# An Antibody Interface with an ImmA/IrrE Family Metallo-endopeptidase

## The starting interface

The starting design was an antibody Fv whose heavy chain (HC) and light chain (LC) lay across a largely helical surface of an ImmA/IrrE family metallo-endopeptidase from Lactobacillaceae. All structures and outcomes described here are model predictions, unverified by experiment.

Target sequence: MIDDLLDTIRNIAWDLGIGWEVAQLHPEQSPLVDTGRRLIILNSNWPNKREMPFQAAHELAHVINGDVGTYYYTRERTDSRIEGSANRQALKILVPLYFQSIDRENANVQQFMVDLSIPSWLEPKAEETIGAFYCRLCKTSGGDVDD

Starting design: VH: EVQLVQSGAEVKKPGASVKVSCKASGYNIIFYLMYWVRQAPGQGLEWIGEILPLVDVENFNEKFKSRATLTVDTSTSTAYLELSSLRSEDTAVYYCARRGGSNYWGQGTLVTVSS VL: DIQMTQSPSSLSASVGDRVTITCKASQNINDFLAWFQQKPGKAPKGLIYSASTLYSGVPSRFSGSGSGTDFTLTISSLQPEDFATYYCQQFYSDPRTFGQGTKVEIK

Folding the sequences together gives this model.
């Protein structure tokens, strides 16, 4: 799961002309993105591998959103519009990837949060994003079910 | 198996619009960038634009931006290119293609614009 | 717009020849370059992405090299099915531009 998610996010980055480096950094060094170079740098020594897909999606989101500068990943709650938008975009990337093969009746927000080590303060946004994902599928499925 | 199957050839008059479809099968169309390319008779390849539904990204060649529309219908797994205000120089084969670690192309759609 | 210039525009070669095609970008595109093969009446086929990585199913006689502005596609031993037109394309920035093509013909 983790490796498959990372591979998919890397492919999205490639499709968008965004560089992807996995470096052996200090275990406490946050991953980052340099939007000027369009380059995501992940830390292969990061102790919590479950967190890496959200870290990658978050940094990718800065480039997708047109943010300018160098941004370091953090789990801390923020009121920053830029970081808030990156968090929302990261969830919009991960939720479809995680839930695409999970029926709505089996969807579990807490399991998603645990499996990908999503910062707990983002749970309301994760619920909203998961709900929107299944609501979009519901409209689609409702129209196509008895073809 | 991944397949991209395009709609059939079209003949249009100048000033009309055309809408070319590209039905994707064997994968989820939302997760992969779909791009559109055309090739006029005897000419090279020209990028029109691209769409990635997962993150609501659309990018266009400025040459086409005012006349081209890209859409994806996830319920039918079908991408569309609509090109309006057609001119004779828009006569070309139009291709959809998926970018990624594997590269897939539709079979092409000939659009002929003549009076 | 990033201009992609291929050289040569065409070449004639025999089966078994080593063929080299170059592609030059008007500005740095890092390694965001792909190579495509197209036969008459057919859709293009992806050969190489990331400047040097073969797409799945592409024969090992194809190779790509380069980064920045200067890129090369090499066919180590030309086969009958390799007579085609070859295009490079950059996806570093919009618009995603193609080179003008290189036609490889039988000698």

Numbering is sequential along each chain, and residues without an HC or LC label belong to the target.

HC F31, HC L54 and HC V55 covered a mostly nonpolar patch comprising I64, Q89, I93, P96, L97 and Q100, beside a salt bridge between HC D56 and K92. HC L33 and HC R99 packed against D15, and HC L52 against L16. LC F32, LC Y49, LC S50 and LC F91 gathered around W14, with LC F32 also covering the loop from G17 into G19.

## CDR-H1 and the surroundings of W14 and D15

In trial 1, the binder was changed from I to G at HC position 30, and predicted binding was enhanced. Neither residue held a steady target contact, and HC V55 lost its packing on Q89, so the contacts did not explain the gain. Glycine may have let CDR-H1 settle more easily. This variant became the current lead.

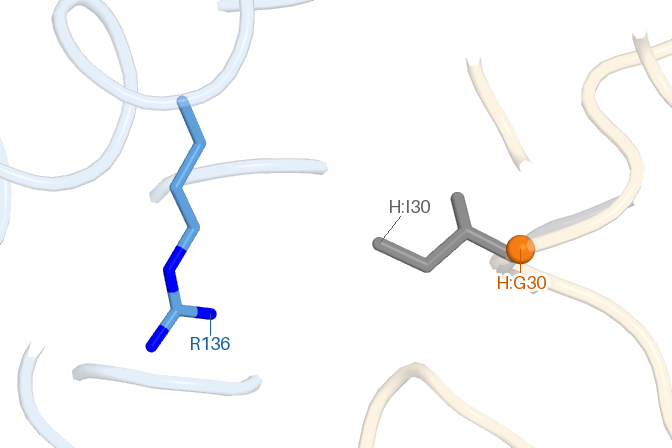
I to G at HC position 30 near target R136, with the old side chain gray, the new one orange and target residues blue. Each close-up shows one of several predicted models, with close polar atoms joined by dashes; the text counts only contacts that most of the models share.

Computationally, the binder of trial 2, carrying L to R at HC position 33, bound far less favorably than the current lead. Leucine had packed against D15, whereas the arginine variant could not be placed reliably. Although arginine could in principle pair with aspartate, this site may have been unable to accommodate its length or charge.

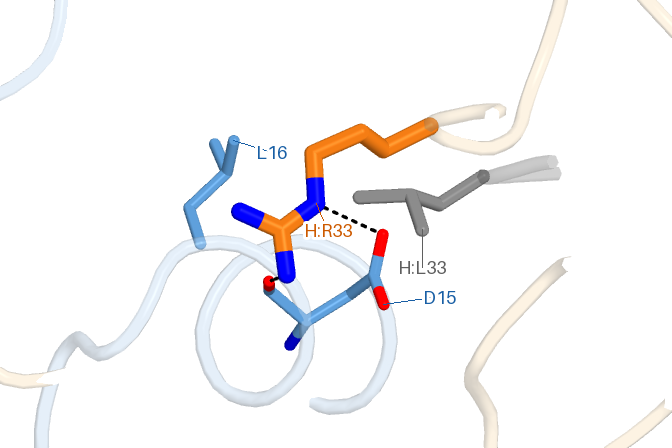
L to R at HC position 33, with target D15 and L16.

Trial 3 combined L to F at HC position 33 with Y to A at LC position 49, and predicted binding deteriorated sharply. The original residues had packed on D15 and W14, respectively, and no dependable complex emerged without them. Crowding by phenylalanine and loss of the tyrosine's aromatic surface were both plausible causes.

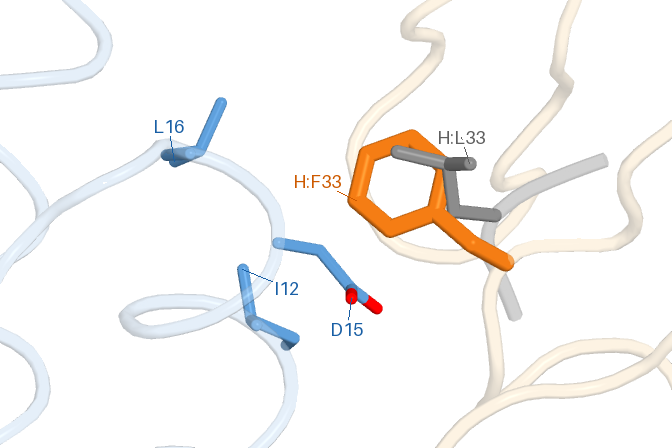
L to F at HC position 33, with target I12, D15 and L16.

Trial 4, F to Y at LC position 91, amounted to a large downgrade in modelled binding. Phenylalanine had packed on W14, but tyrosine only grazed W14 and G17, and LC F32 also lost its packing on the tryptophan. That one added hydroxyl cost so much suggested a closely fitted, nonpolar site.

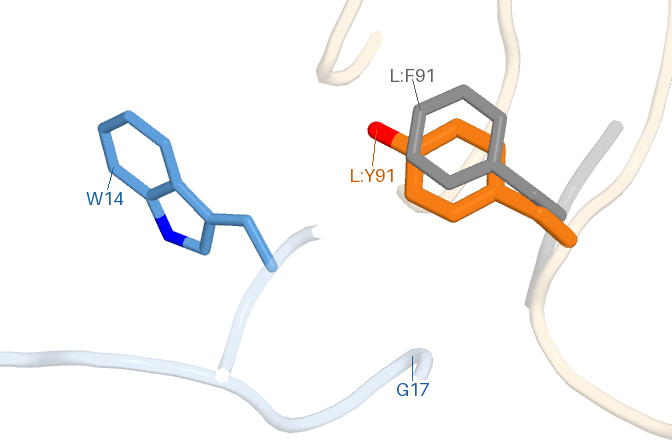
F to Y at LC position 91, with target W14 and G17.

## CDR-H2 and the neighboring loops

Following D to E at HC position 56 and R to V at LC position 96 in trial 5, the complex showed improved predicted binding. The aspartate's salt bridge to K92 disappeared, as did the arginine's glancing contact with D15 and L16, and neither replacement engaged the target steadily. Elsewhere, HC Y32 gained packing on N11 and HC L54 on L97. The benefit may therefore have been indirect, and could not be assigned to either change. Both entered the current lead.

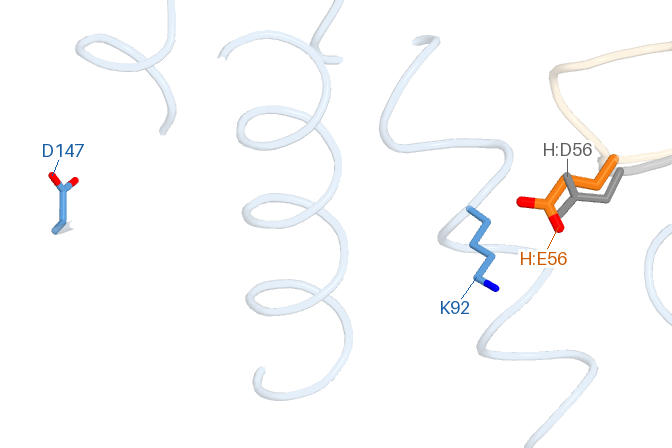
D to E at HC position 56, with target K92 and D147.

In trial 6, the binder was changed from L to I at HC position 54 and from F to M at LC position 32, and predicted binding was impaired. Isoleucine kept the leucine's contacts with I93, P96 and L97 and added I12, while HC L52 gained L16. Methionine, however, retained only G17 from the phenylalanine's footprint, losing W14 and I18. Losing that flat aromatic cover may have outweighed the gains.

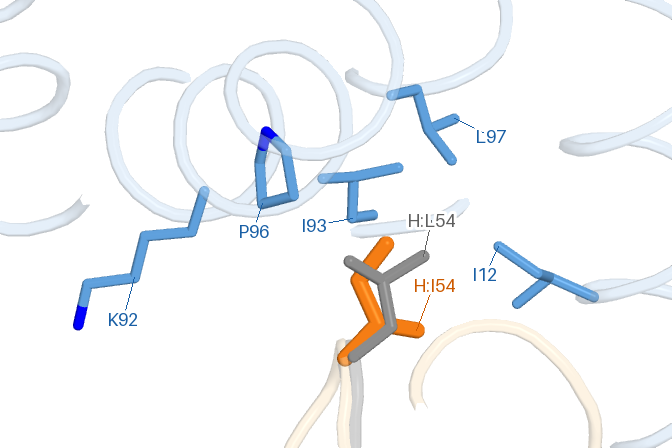
L to I at HC position 54, with target I12, K92, I93, P96 and L97.

The binder of trial 7, carrying L to Y at HC position 52 and G to L at HC position 101, was computed to bind more favorably than the current lead. Tyrosine spanned I12 and L16, where leucine had reached only I12 in the lead. The new leucine brushed N11, where glycine had made no steady contact.

The surroundings also shifted. HC E56 formed a salt bridge with K92, LC Y49 hydrogen-bonded to D15, and LC Y92 packed on R38. Packing was lost between HC Y32 and N11, HC L33 and D15, and HC L54 and I93. Broader nonpolar coverage and the new polar pairings probably helped, although neither change was tested alone. Both were carried into the current lead.

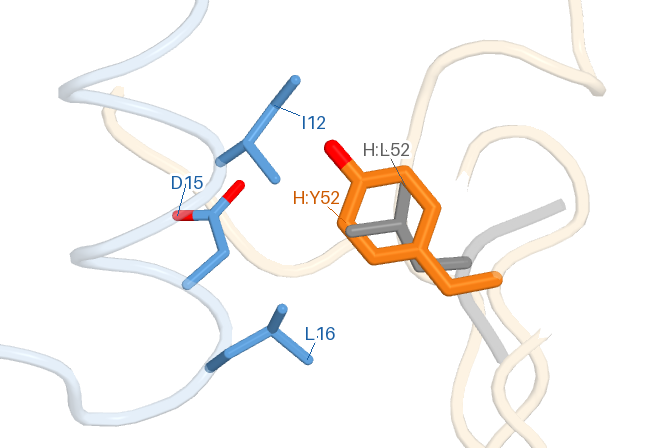
L to Y at HC position 52, with target I12, D15 and L16.

Trial 8 paired G to H at HC position 100 with N to E at LC position 30, and predicted binding deteriorated. Where glycine had only skimmed D15, histidine hydrogen-bonded to it and packed on N11. Glutamate lost the asparagine's faint contact with R37. HC L101, LC Y49 and LC F91 gained packing on W14, but the LC Y49 hydrogen bond to D15 and the LC Y92 contact with R38 vanished. The new contacts apparently did not repay those displaced.

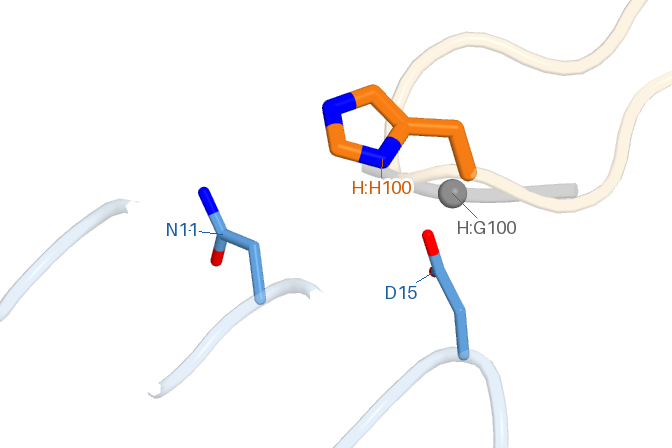
G to H at HC position 100, with target N11 and D15.

Trial 9, L to F at HC position 54 with V to H at HC position 55, was a severe downgrade in modelled binding. Leucine had packed on I12, P96 and L97, and valine on I64 and I93, with a backbone hydrogen bond to Q89. The variant found no reliable placement, perhaps because two adjacent rings were too bulky for this patch.

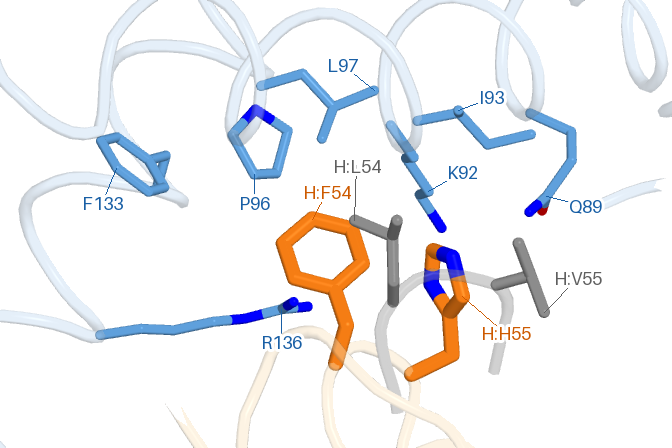
L to F at HC position 54 and V to H at HC position 55, overlaid on the earlier design's pose, with target Q89, K92, I93, P96, L97, F133 and R136.

## The central helix contacts and their flanks

Following L to I at HC position 33 and Y to D at LC position 92 in trial 10, the complex showed greatly impaired predicted binding. Leucine had lain lightly against D15 and L16, and tyrosine had packed on R38, but the variant's position was uncertain. Aspartate's complementary charge may have been a poor substitute for a ring, or isoleucine's branching may have disturbed the central fit.

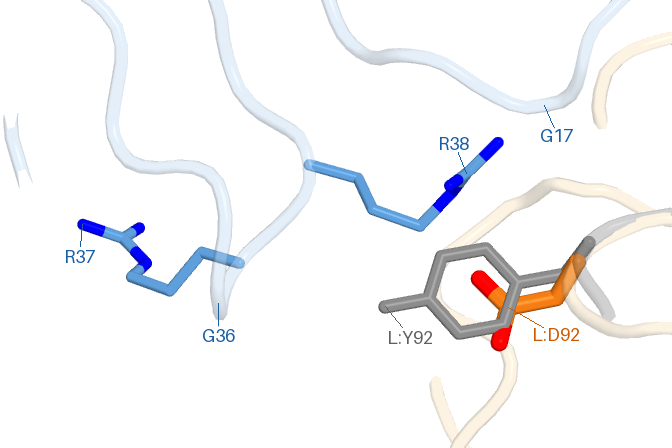
Y to D at LC position 92, overlaid on the earlier design's pose, with target G17, G36, R37 and R38.

In trial 11, the binder was changed from L to D at HC position 33 and from V to F at HC position 55, and predicted binding fell steeply. Again, no trustworthy complex was obtained. Aspartate would have put a like charge near D15, while phenylalanine may have overfilled the valine's place against I64 and I93.

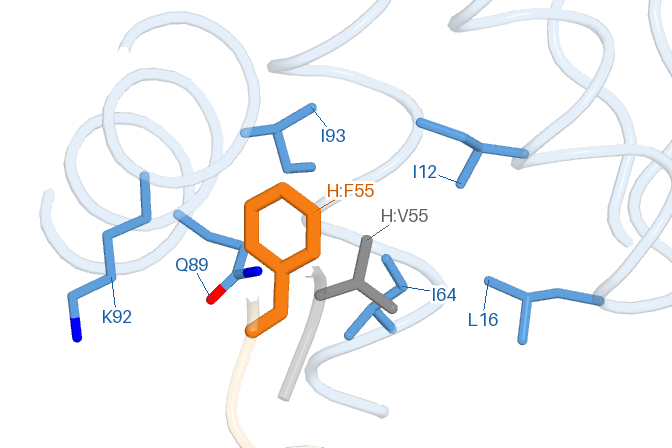
V to F at HC position 55, overlaid on the earlier design's pose, with target I12, L16, I64, Q89, K92 and I93.

Computationally, the binder of trial 12, carrying L to F at HC position 54 and Y to R at LC position 49, bound much less favorably than the current lead. Phenylalanine kept P96 but exchanged I12 and L97 for F133 and R136, and HC V55 lost I64. Arginine packed on W14 without replacing the tyrosine's hydrogen bond to D15. Gains elsewhere, including an LC S50 hydrogen bond to W14, apparently could not offset these disruptions.

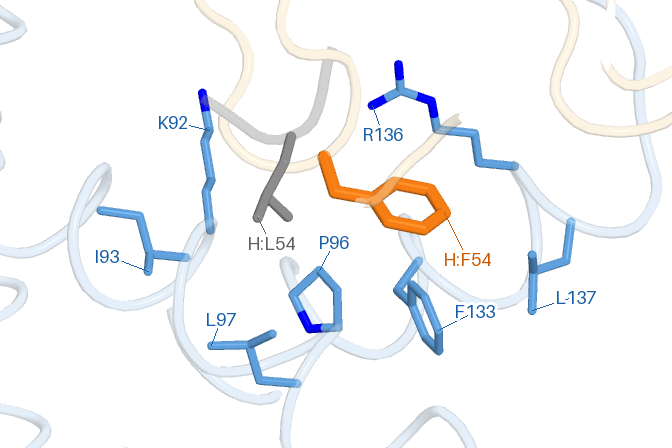
L to F at HC position 54, with target K92, I93, P96, L97, F133, R136 and L137.

Trial 13 combined L to F at HC position 33 with F to V at LC position 91, and predicted binding deteriorated greatly. Both original residues had made only light contacts in the stretch from W14 to G17, yet the variant had no convincing binding position. They may have mattered more for shaping the binding surface than for touching the target.

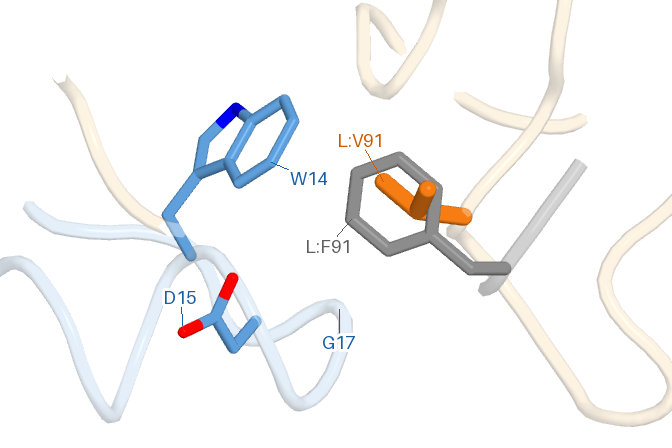
F to V at LC position 91, with target W14, D15 and G17.

Trial 14, G to D at HC position 100, was a downgrade in modelled binding. Glycine had grazed D15, and aspartate grazed both W14 and D15. HC L33 gained packing on D15, and HC R99 and HC L101 on W14, but LC Y49 lost its hydrogen bond to D15. Since histidine here had accompanied the same loss, a side chain may itself have been disruptive, with charge repulsion a possible further cost.

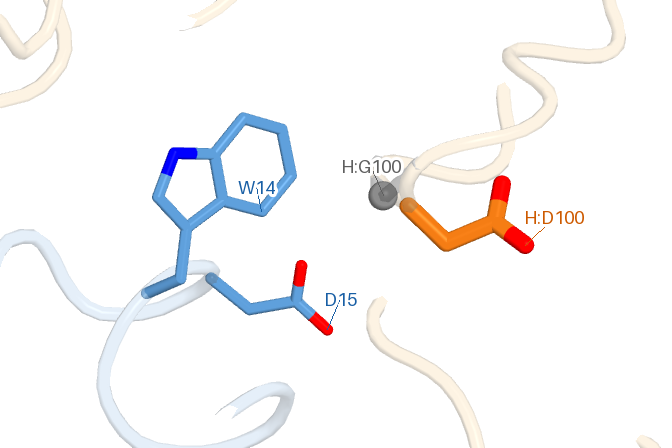
G to D at HC position 100, with target W14 and D15.

Following F to L at LC position 91 and Y to H at LC position 92 in trial 15, the complex showed severely impaired predicted binding. Leucine packed on W14 and D15, which phenylalanine had only skimmed, but histidine lost the tyrosine's hold on R38. LC Y49 again traded its D15 hydrogen bond for packing on W14. Closer packing, including HC L33 on D15 and HC L101 on N11, seemingly did not compensate.

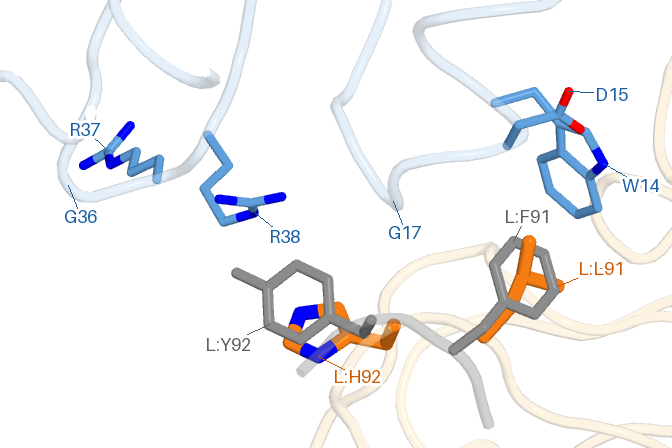
F to L at LC position 91 and Y to H at LC position 92, with target W14, D15, G17, G36, R37 and R38.

## What the target favors

The best design came from trial 7 and carried HC G30, HC Y52, HC E56, HC L101 and LC V96. It was predicted to bind far better than the starting design, with a confidently modelled interface.

Final design: VH: EVQLVQSGAEVKKPGASVKVSCKASGYNIGFYLMYWVRQAPGQGLEWIGEIYPLVEVENFNEKFKSRATLTVDTSTSTAYLELSSLRSEDTAVYYCARRGLSNYWGQGTLVTVSS VL: DIQMTQSPSSLSASVGDRVTITCKASQNINDFLAWFQQKPGKAPKGLIYSASTLYSGVPSRFSGSGSGTDFTLTISSLQPEDFATYYCQQFYSDPVTFGQGTKVEIK

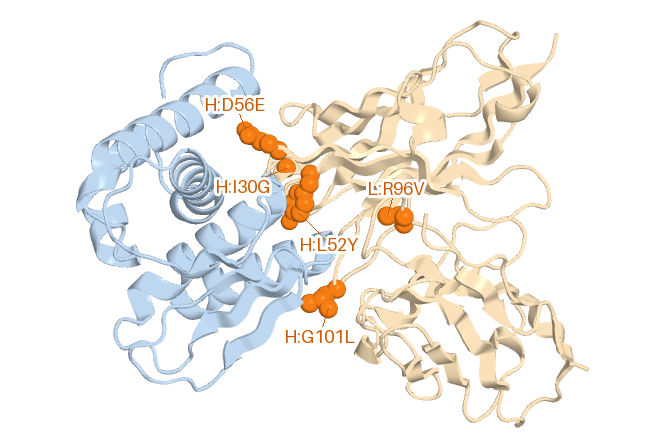
The final complex, with the target pale blue, the binder pale orange and side chains that differ from the start shown as orange spheres.

On the nonpolar patch, the predictions favored compact aliphatic residues: HC L54 against I12, P96 and L97, and HC V55 against I64 and I93. Rings suited the flanks, with HC F31 on P96 and Q100, HC Y52 on I12 and L16, LC F32 on W14, G17 and I18, and LC Y92 on R38. Polar support came from HC E56 pairing with K92 and R136, and from hydrogen bonds to D15 made by LC Y49 and, through the target's backbone, HC R99.

The predictions also favored retaining HC L33, HC G100 and LC F91 despite their light contacts, and glycine over isoleucine at HC position 30. They argued against rings at HC positions 54 and 55, although these were tested only alongside other changes, and against acidic residues beside D15. Extra packing on W14 was not favored when it came at the expense of the LC Y49 hydrogen bond.